# An antibody Fv against the helical face of spore protein I

Small, acid-soluble spore protein I from Thermoanaerobacterium posed a problem of mixed chemistry. Its helices carried nonpolar side chains close to acidic and basic ones, so a binder had to cover greasy surface without stranding charges away from water. Every structure and outcome here came from computation, and none was measured at the bench.

Target: MDIRRIVLDNLKNRSKDEIKGFIQDAVDTKEENAIPGLGIIFEAAWEKMNDAEKNNMMDYVMRGIS

Starting Fv: VH: QVQLVQSGAEVKKPGASVKVSCKAFGYNFSVFIMHWVRQAPGQGLEWVGWINALNGETNYAQKFQGRVTMTRDTSISTAYMELSRLRSDDTAVYYCARELLFLPTPGIWGQGTMVTVSS VL: DIQMTQSPSSVSASVGDRVTIACRASESIYDYLNWYQQRPGKAPQLLIYAADILYSGVPSRFSGSGSGTDFTLTINSLQPEDFATYYCQQDYGNPWTFGGGTKLEIK

Co-folded model of the target and the binder:
Amino acid sequence: MDIRRIVLDNLKNRSKDEIKGFIQDAVDTKEENAIPGLGIIFEAAWEKMNDAEKNNMMDYVMRGIS
Amino acid sequence: QVQLVQSGAEVKKPGASVKVSCKAFGYNFSVFIMHWVRQAPGQGLEWVGWINALNGETNYAQKFQGRVTMTRDTSISTAYMELSRLRSDDTAVYYCARELLFLPTPGIWGQGTMVTVSS
Amino acid sequence: DIQMTQSPSSVSASVGDRVTIACRASESIYDYLNWYQQRPGKAPQLLIYAADILYSGVPSRFSGSGSGTDFTLTINSLQPEDFATYYCQQDYGNPWTFGGGTKLEIK
């Protein structure tokens, strides 16, 4: 089972506005089935960040969980 | 809650066209793909195609290419499927189904619209 | 087209039984496999996606397994509400296709 591949394959053909909309809808509805997709796209972004970008992202993460 | 409500049953003669509607509630209609799936009486499920509500892009199963047209009106959160040159073997319940968040899977289904094609 | 073959086409079982339903793809679809339940007169309802991930709200007595070409839906301790028709469906290749269905009937 490779849900990462399925999610990323699906999203490769989607616009930035669609993916932003997916994130917003997941937040608004609190749908539990969206949690893996949120994690997968965060992981994909994280892996492409340099150290400065990761540190900046952590500021947002820490603000969100405080 | 997320819900899809479809238009009512239709009776058509061979050669006519039918247009089924699917109104969406409880989510951002314009960012999701809507699938259409049909089921002939007593038979299994058959994928007809999808429409991207954001940009209107469509993808049809080859068997329906040239006879099916999928459209949407984002101002009323409604998707449409039109099937032309109807024949008796197009008699089926037609379902709309929204993809899941992040996944291609048709996960949220409308109640279905019976289309009967008879002489 | 990717053909999805389900077996058996029907099965009779009793409440409390364990039931397995097989689905075979004509070529590898990796784990792009979904399972649906359809009660008479109702729309299909998603049970499992990505071969083995249970959809939210689906009872844990349902499980999926397999990858590649061979997949199984298992229902442990069958309940009265589980008597329905079950479909597998692939979303790997165009057109997306369904299995022929398995009707689960009370014995």

Binder residues carry HC (heavy chain) or LC (light chain), and unprefixed residues are the target's. Numbering is sequential along each chain. Each step was compared with the parent, the best design up to that point.

## HC CDR3 and LC CDR2

Step 1, HC F102D, replaced a ring nestled among the target's Val7, Leu11, Phe22, Ile23, Ala34, Gly37, Leu38 and Ile41, on a residue whose backbone hydrogen-bonded to Asn10. I'd call this swap a heavy loser for predicted binding. No reliable complex emerged, plausibly because burying a carboxylate in that nonpolar pocket cost too much.

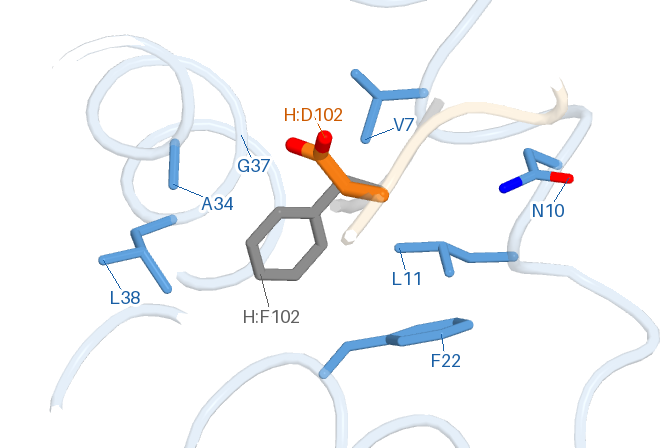
HC F102D, with the old side chain gray, the new one orange, and target residues including Leu11, Phe22 and Leu38 blue. Each close-up shows one of several predicted models, with close polar atoms joined by dashes; some don't hold up in repeat predictions, and the text doesn't count them.

Step 2 was LC D52M, at an aspartate lying against Met1. My read on the prediction: probably no real difference in affinity. Methionine also touched Met1, while LC Asp31 lost its packing against Asp2. The starting design remained the parent.

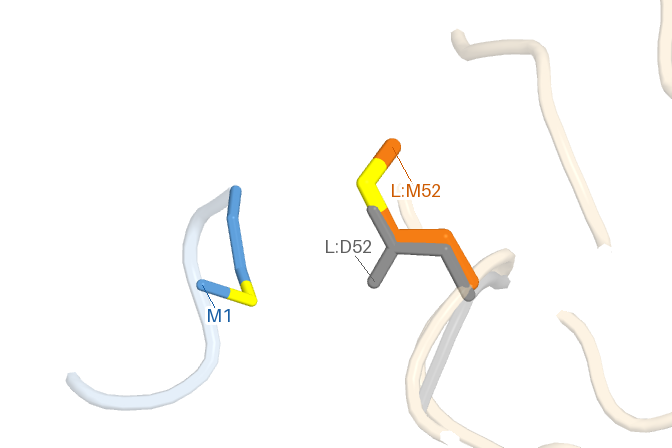
LC D52M beside the target's Met1.

## HC CDR2 and the CDR1 loops

Step 3, HC N52R, changed an asparagine hydrogen-bonded to Glu18. The modelled complex was likely tighter than the parent's, and the swap was carried forward. Arginine formed a salt bridge with Glu18 and a hydrogen bond to the Asn13 backbone, which apparently outweighed its closeness to the positive Arg14.

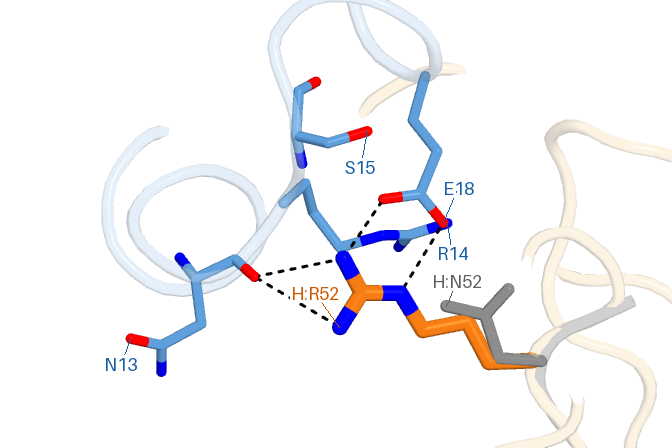
HC N52R with the target's Asn13, Arg14, Ser15 and Glu18.

Step 4 was HC V31F. Valine had touched Glu18, Gly21 and Phe22, with a backbone hydrogen bond to Arg14. On a quick pass, the swap seemed binding-neutral in the model, and it was not kept. The ring traded Phe22 for Asp17 and the backbone bond survived, while LC Asp31 lost a salt bridge to Arg5.

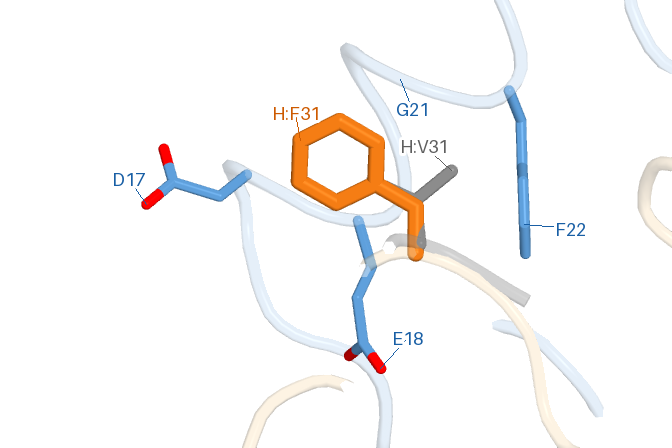
HC V31F with the target's Asp17, Glu18, Gly21 and Phe22.

Step 5, HC R52Q, replaced the arginine that engaged Glu18 and the Asn13 backbone. It was predicted to weaken binding, so arginine stayed. Glutamine still touched and hydrogen-bonded to Glu18 but, like asparagine, lacked the salt bridge and the Asn13 bond. Charge and reach probably both mattered.

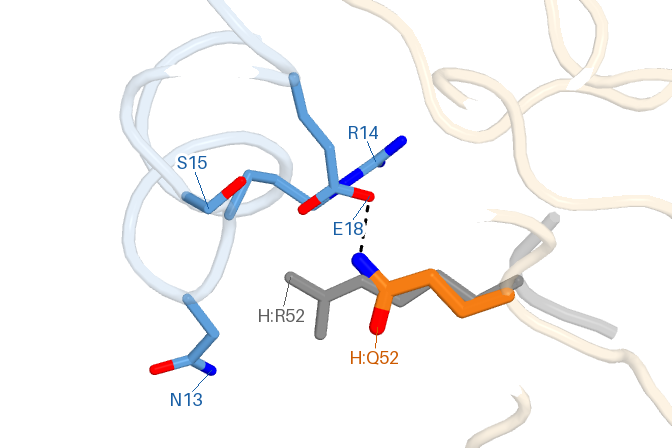
HC R52Q with the target's Asn13, Arg14, Ser15 and Glu18.

Step 6 was LC Y30H, where tyrosine rested on Arg5. I'd call it neutral for predicted binding, and the parent stood. Histidine rested there too, suggesting that either ring could serve.

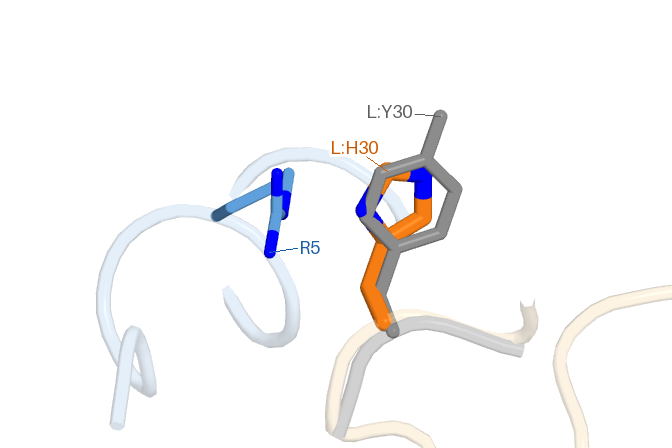
LC Y30H beside the target's Arg5.

Step 7 combined HC L54D with LC Y30W, Y32T and L54F. HC Leu54 had touched Glu18, and LC Tyr30 Arg5. LC Tyr32 had met Ile6 and hydrogen-bonded to Asp9, while LC Leu54 had no consistent partner. My read on the set: probably a loss in computed affinity, so it was dropped.

HC Asp54 hydrogen-bonded to Ser15 but pressed a negative charge against Glu18. LC Thr32 kept Ile6 and lost Asp9, LC Trp30 stayed on Arg5, and LC Phe54 grazed Asn33. Repulsion, the missing bond or reduced HC CDR3 packing could each have contributed.

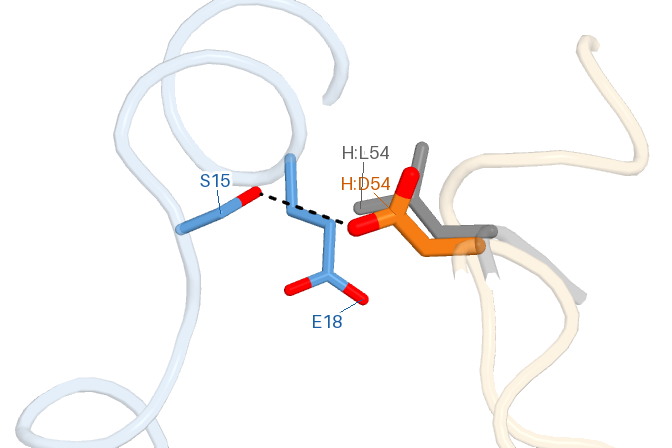
HC L54D with the target's Ser15 and Glu18.

## The heavy-chain loops and their light-chain neighbours

Step 8 made HC Y27K, F32H, I33Q and L101V. HC Tyr27 had grazed Asp25, HC Phe32 had covered Phe22 and Asp25, and HC Ile33 had leaned on Arg14. HC Leu101 had spanned Phe22, Asp25, Ala26, Glu31 and Ala34. The modelled complex was likely no tighter or looser than the parent's, and nothing was kept.

HC Lys27 reached Asp28, HC His32 stayed on Phe22 and hydrogen-bonded to Asp25, and HC Gln33 bonded to Arg14. HC Asn28 and HC Arg98 also gained bonds to Asp25. Losses may have cancelled these gains, since HC Val101 covered less surface and HC Arg52 gave up its salt bridge.

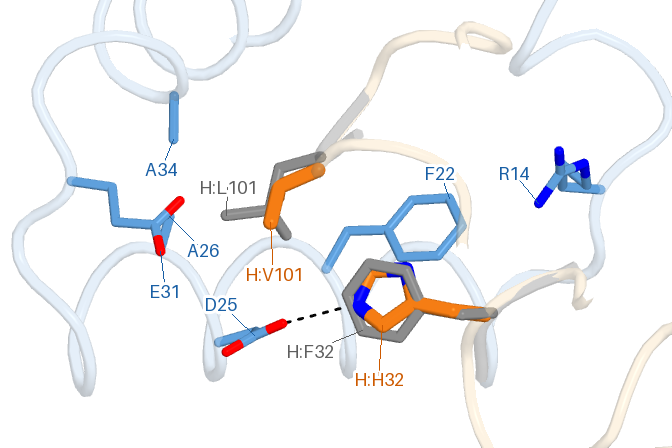
HC L101V and F32H with target residues including Phe22, Asp25 and Ala34.

Step 9 joined HC E99I to LC D31W, I53L and Y55H. HC Glu99 had formed a salt bridge with Arg14, and LC Asp31 had bonded to Arg5 and the Asp2 backbone. LC Ile53 had touched Met1 and Ile3, and LC Tyr55 Asn33. At a quick pass, the set seemed to hurt predicted binding badly, and it was discarded. The binder could not be placed with confidence. Removing salt bridges on both chains was a plausible cause, though no swap was isolated.

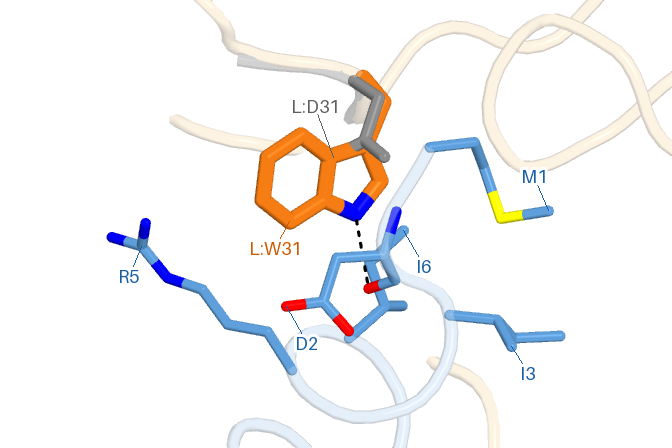
LC D31W with target residues including Met1, Asp2 and Arg5.

Step 10, HC L54Y, changed the leucine lying on Glu18. It was predicted to improve binding, and the variant became the parent. Tyrosine spread across Ser15, Asp17 and Glu18 and hydrogen-bonded to Asp17, although LC Asp31 lost its bridge to Arg5. A large, neutral hydrogen-bond donor probably suited this acidic patch better than leucine or aspartate.

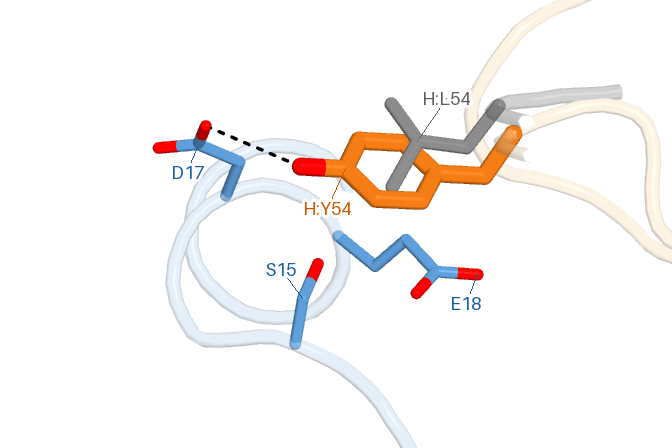
HC L54Y with the target's Ser15, Asp17 and Glu18.

Step 11 made HC Y27K, V31F, Y54L and L101G. HC Tyr27 had brushed Asp25, and HC Val31 had touched Glu18, Gly21 and Phe22. HC Tyr54 had covered Ser15, Asp17 and Glu18, and HC Leu101 had met Phe22, Asp25, Ala26 and Ala34. I'd call the combination a winner for predicted binding, and all four swaps entered the parent.

HC Lys27 skimmed Asp25 and Asp28, and HC Phe31 lay on Asp17, Glu18 and Gly21 with a backbone bond to Arg14. HC Leu54 touched only Glu18, while the HC Gly101 backbone bonded to Asn10. Nearby, HC Asn28 gained hydrogen bonds to Asp25 and Asp28. The loops may have settled differently, but no single swap could take the credit: HC V31F had been neutral alone, and HC Y54L undid an earlier gain.

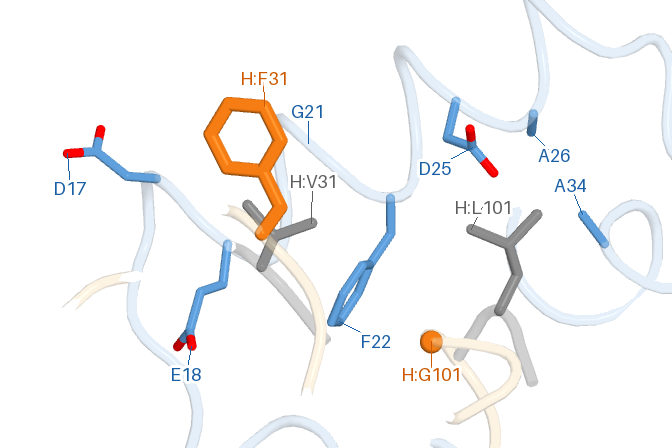
HC V31F and L101G with target residues including Glu18, Phe22 and Asp25.

## Around HC CDR1 and CDR3

Step 12 was HC F32I, at the ring covering Phe22 and Asp25. My read on this one: probably a large loss in modelled affinity, so phenylalanine stayed. Isoleucine only grazed Arg14 and Phe22, HC Asn28 lost its Asp28 bond, and HC Leu103 left Ile6. A branched aliphatic chain apparently could not supply the flat face that phenylalanine and histidine had offered.

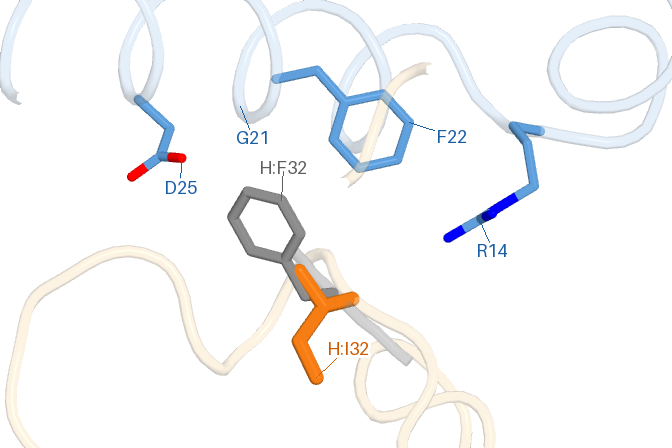
HC F32I with the target's Arg14, Gly21, Phe22 and Asp25.

Step 13 combined HC F31H, F32L and G101H with LC Y55H. HC Phe31 had covered Asp17, Glu18 and Gly21, and HC Phe32 had covered Phe22 and Asp25. HC Gly101 had bonded to Asn10, and LC Tyr55 had touched Asn33. The predicted complex was likely far looser, so the parent stood.

HC His31 shifted to Gly21 and Phe22, and HC Leu32 kept only Phe22. HC His101 touched Phe22 and Asp25 without the Asn10 bond, and LC His55 scarcely reached Asn33. HC Asn28 and HC Arg98 lost their bonds to the target's aspartates, which may have explained part of the drop.

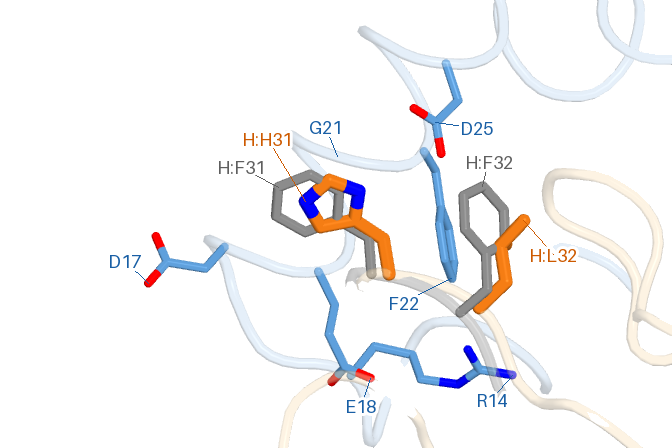
HC F31H and F32L with target residues including Glu18, Gly21, Phe22 and Asp25.

Step 14 made HC F31L, L54D and G101A, plus LC Y49K. HC Phe31 and HC Leu54 had both contacted Glu18, HC Gly101 had bonded to Asn10, and the framework residue LC Tyr49 had brushed Ile3 and Asn33. On a quick pass, these swaps seemed to hurt computed binding severely, and none was kept. With no trustworthy structure, the cause stayed open, though HC Asp54 may again have been repelled by Glu18.

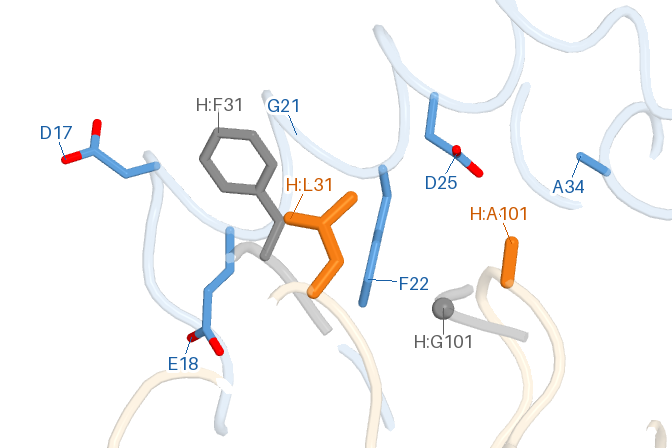
HC F31L and G101A with target residues including Asp17, Glu18 and Phe22.

Step 15 combined HC N28H, F32L and I33W with LC Y55S. HC Asn28 had bonded to Asp25 and Asp28, and HC Phe32 had lain on Phe22 and Asp25. HC Ile33 had touched Arg14, and LC Tyr55 Asn33. The set was predicted to weaken binding greatly and was dropped.

HC His28 touched Gln24 and Asp25 but bonded only to Asp28, and HC Leu32 again kept just Phe22. HC Trp33 stayed on Arg14, LC Ser55 hydrogen-bonded to Asn33, and HC Phe31 lost its backbone bond to Arg14. The result fitted a need for a ring at HC 32 without isolating it.

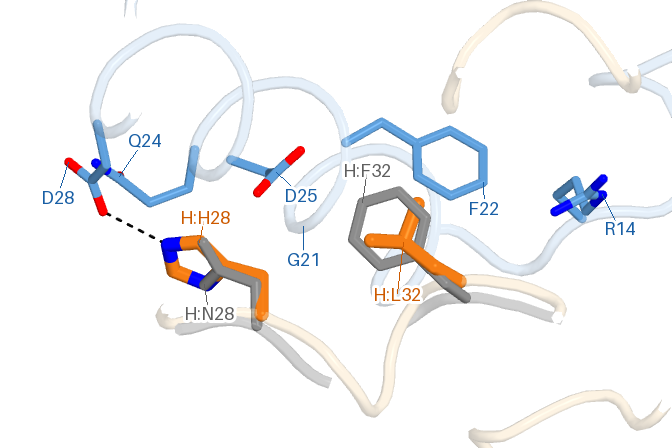
HC N28H and F32L with target residues including Phe22, Gln24, Asp25 and Asp28.

Step 16, HC F102L, changed the ring in the pocket lined by Leu11, Phe22, Ile23, Ala34, Gly37, Leu38 and Ile41. I'd call it a loser for predicted binding, and the parent stayed. Leucine kept the Asn10 backbone bond but missed Ile23, Ala34 and Ile41. It probably matched the pocket's chemistry while underfilling it, a milder defect than aspartate's charge.

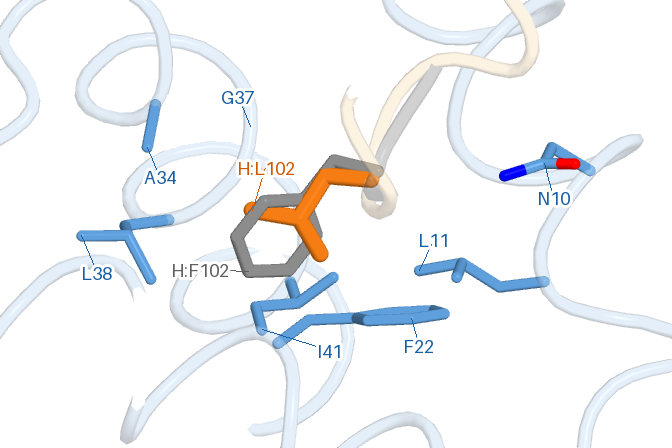
HC F102L with target residues including Leu11, Phe22, Ala34 and Ile41.

Step 17 made HC F32E, L54R and E99Y, plus LC Y30R. HC Phe32 had covered Phe22 and Asp25, HC Leu54 had touched Glu18, and HC Glu99 had paired with Arg14. LC Tyr30 had no stable contact in this parent. My read on the group: probably a large loss in predicted affinity, leaving the parent unchanged. No dependable complex was obtained, so an acid near Asp25 and an unpaired Arg14 were only suspects.

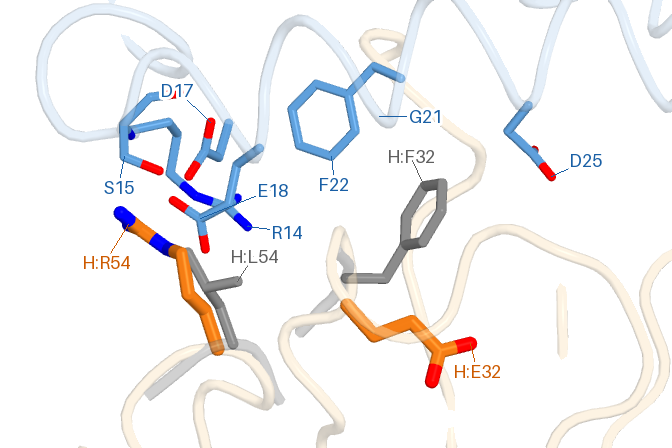
HC L54R and F32E laid onto the parent's pose, with target residues including Arg14, Glu18, Phe22 and Asp25.

## The whole interface

The best design was the step 11 variant, predicted to bind far better than the start and modelled with a confident interface. It carried HC Y27K, V31F, N52R and L101G, with the light chain unchanged.

Final Fv: VH: QVQLVQSGAEVKKPGASVKVSCKAFGKNFSFFIMHWVRQAPGQGLEWVGWIRALNGETNYAQKFQGRVTMTRDTSISTAYMELSRLRSDDTAVYYCARELGFLPTPGIWGQGTMVTVSS VL: DIQMTQSPSSVSASVGDRVTIACRASESIYDYLNWYQQRPGKAPQLLIYAADILYSGVPSRFSGSGSGTDFTLTINSLQPEDFATYYCQQDYGNPWTFGGGTKLEIK

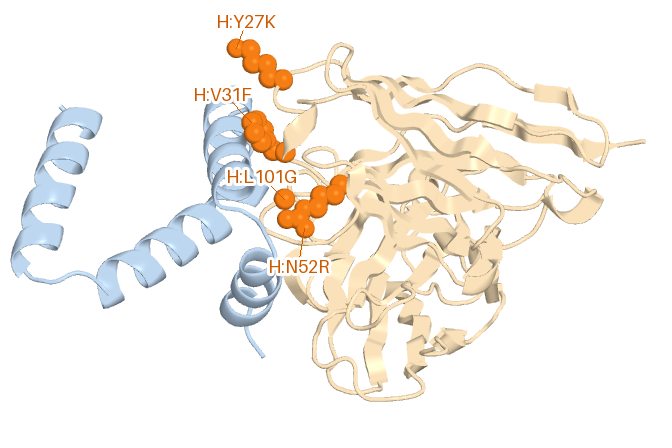
The final complex, with the target pale blue, the binder pale orange and side chains that differ from the start as orange spheres.

The predictions favored an interface carried by the heavy chain. They preferred a large nonpolar ring at HC 102 to fill the pocket, an aromatic face at HC 32 against Phe22, and arginine at HC 52 reaching Glu18 and Asn13. At HC 54 they favored an uncharged side chain, with tyrosine ahead of leucine when compared alone. HC Lys27, HC Phe31 and HC Gly101 were favored only as part of a group.

The favored design also paired HC Glu99 with Arg14, HC Asn28 and HC Arg98 with Asp25, and LC Tyr32 with Asp9, though none of these was tested singly. LC 30 and LC 52 each tolerated a swap without gain. The predictions argued most directly against an acid or a smaller side chain at HC 102, an aliphatic residue at HC 32, and a neutral amide at HC 52. More tentatively, they disfavored placing an acid at HC 54 or removing the one at HC 99.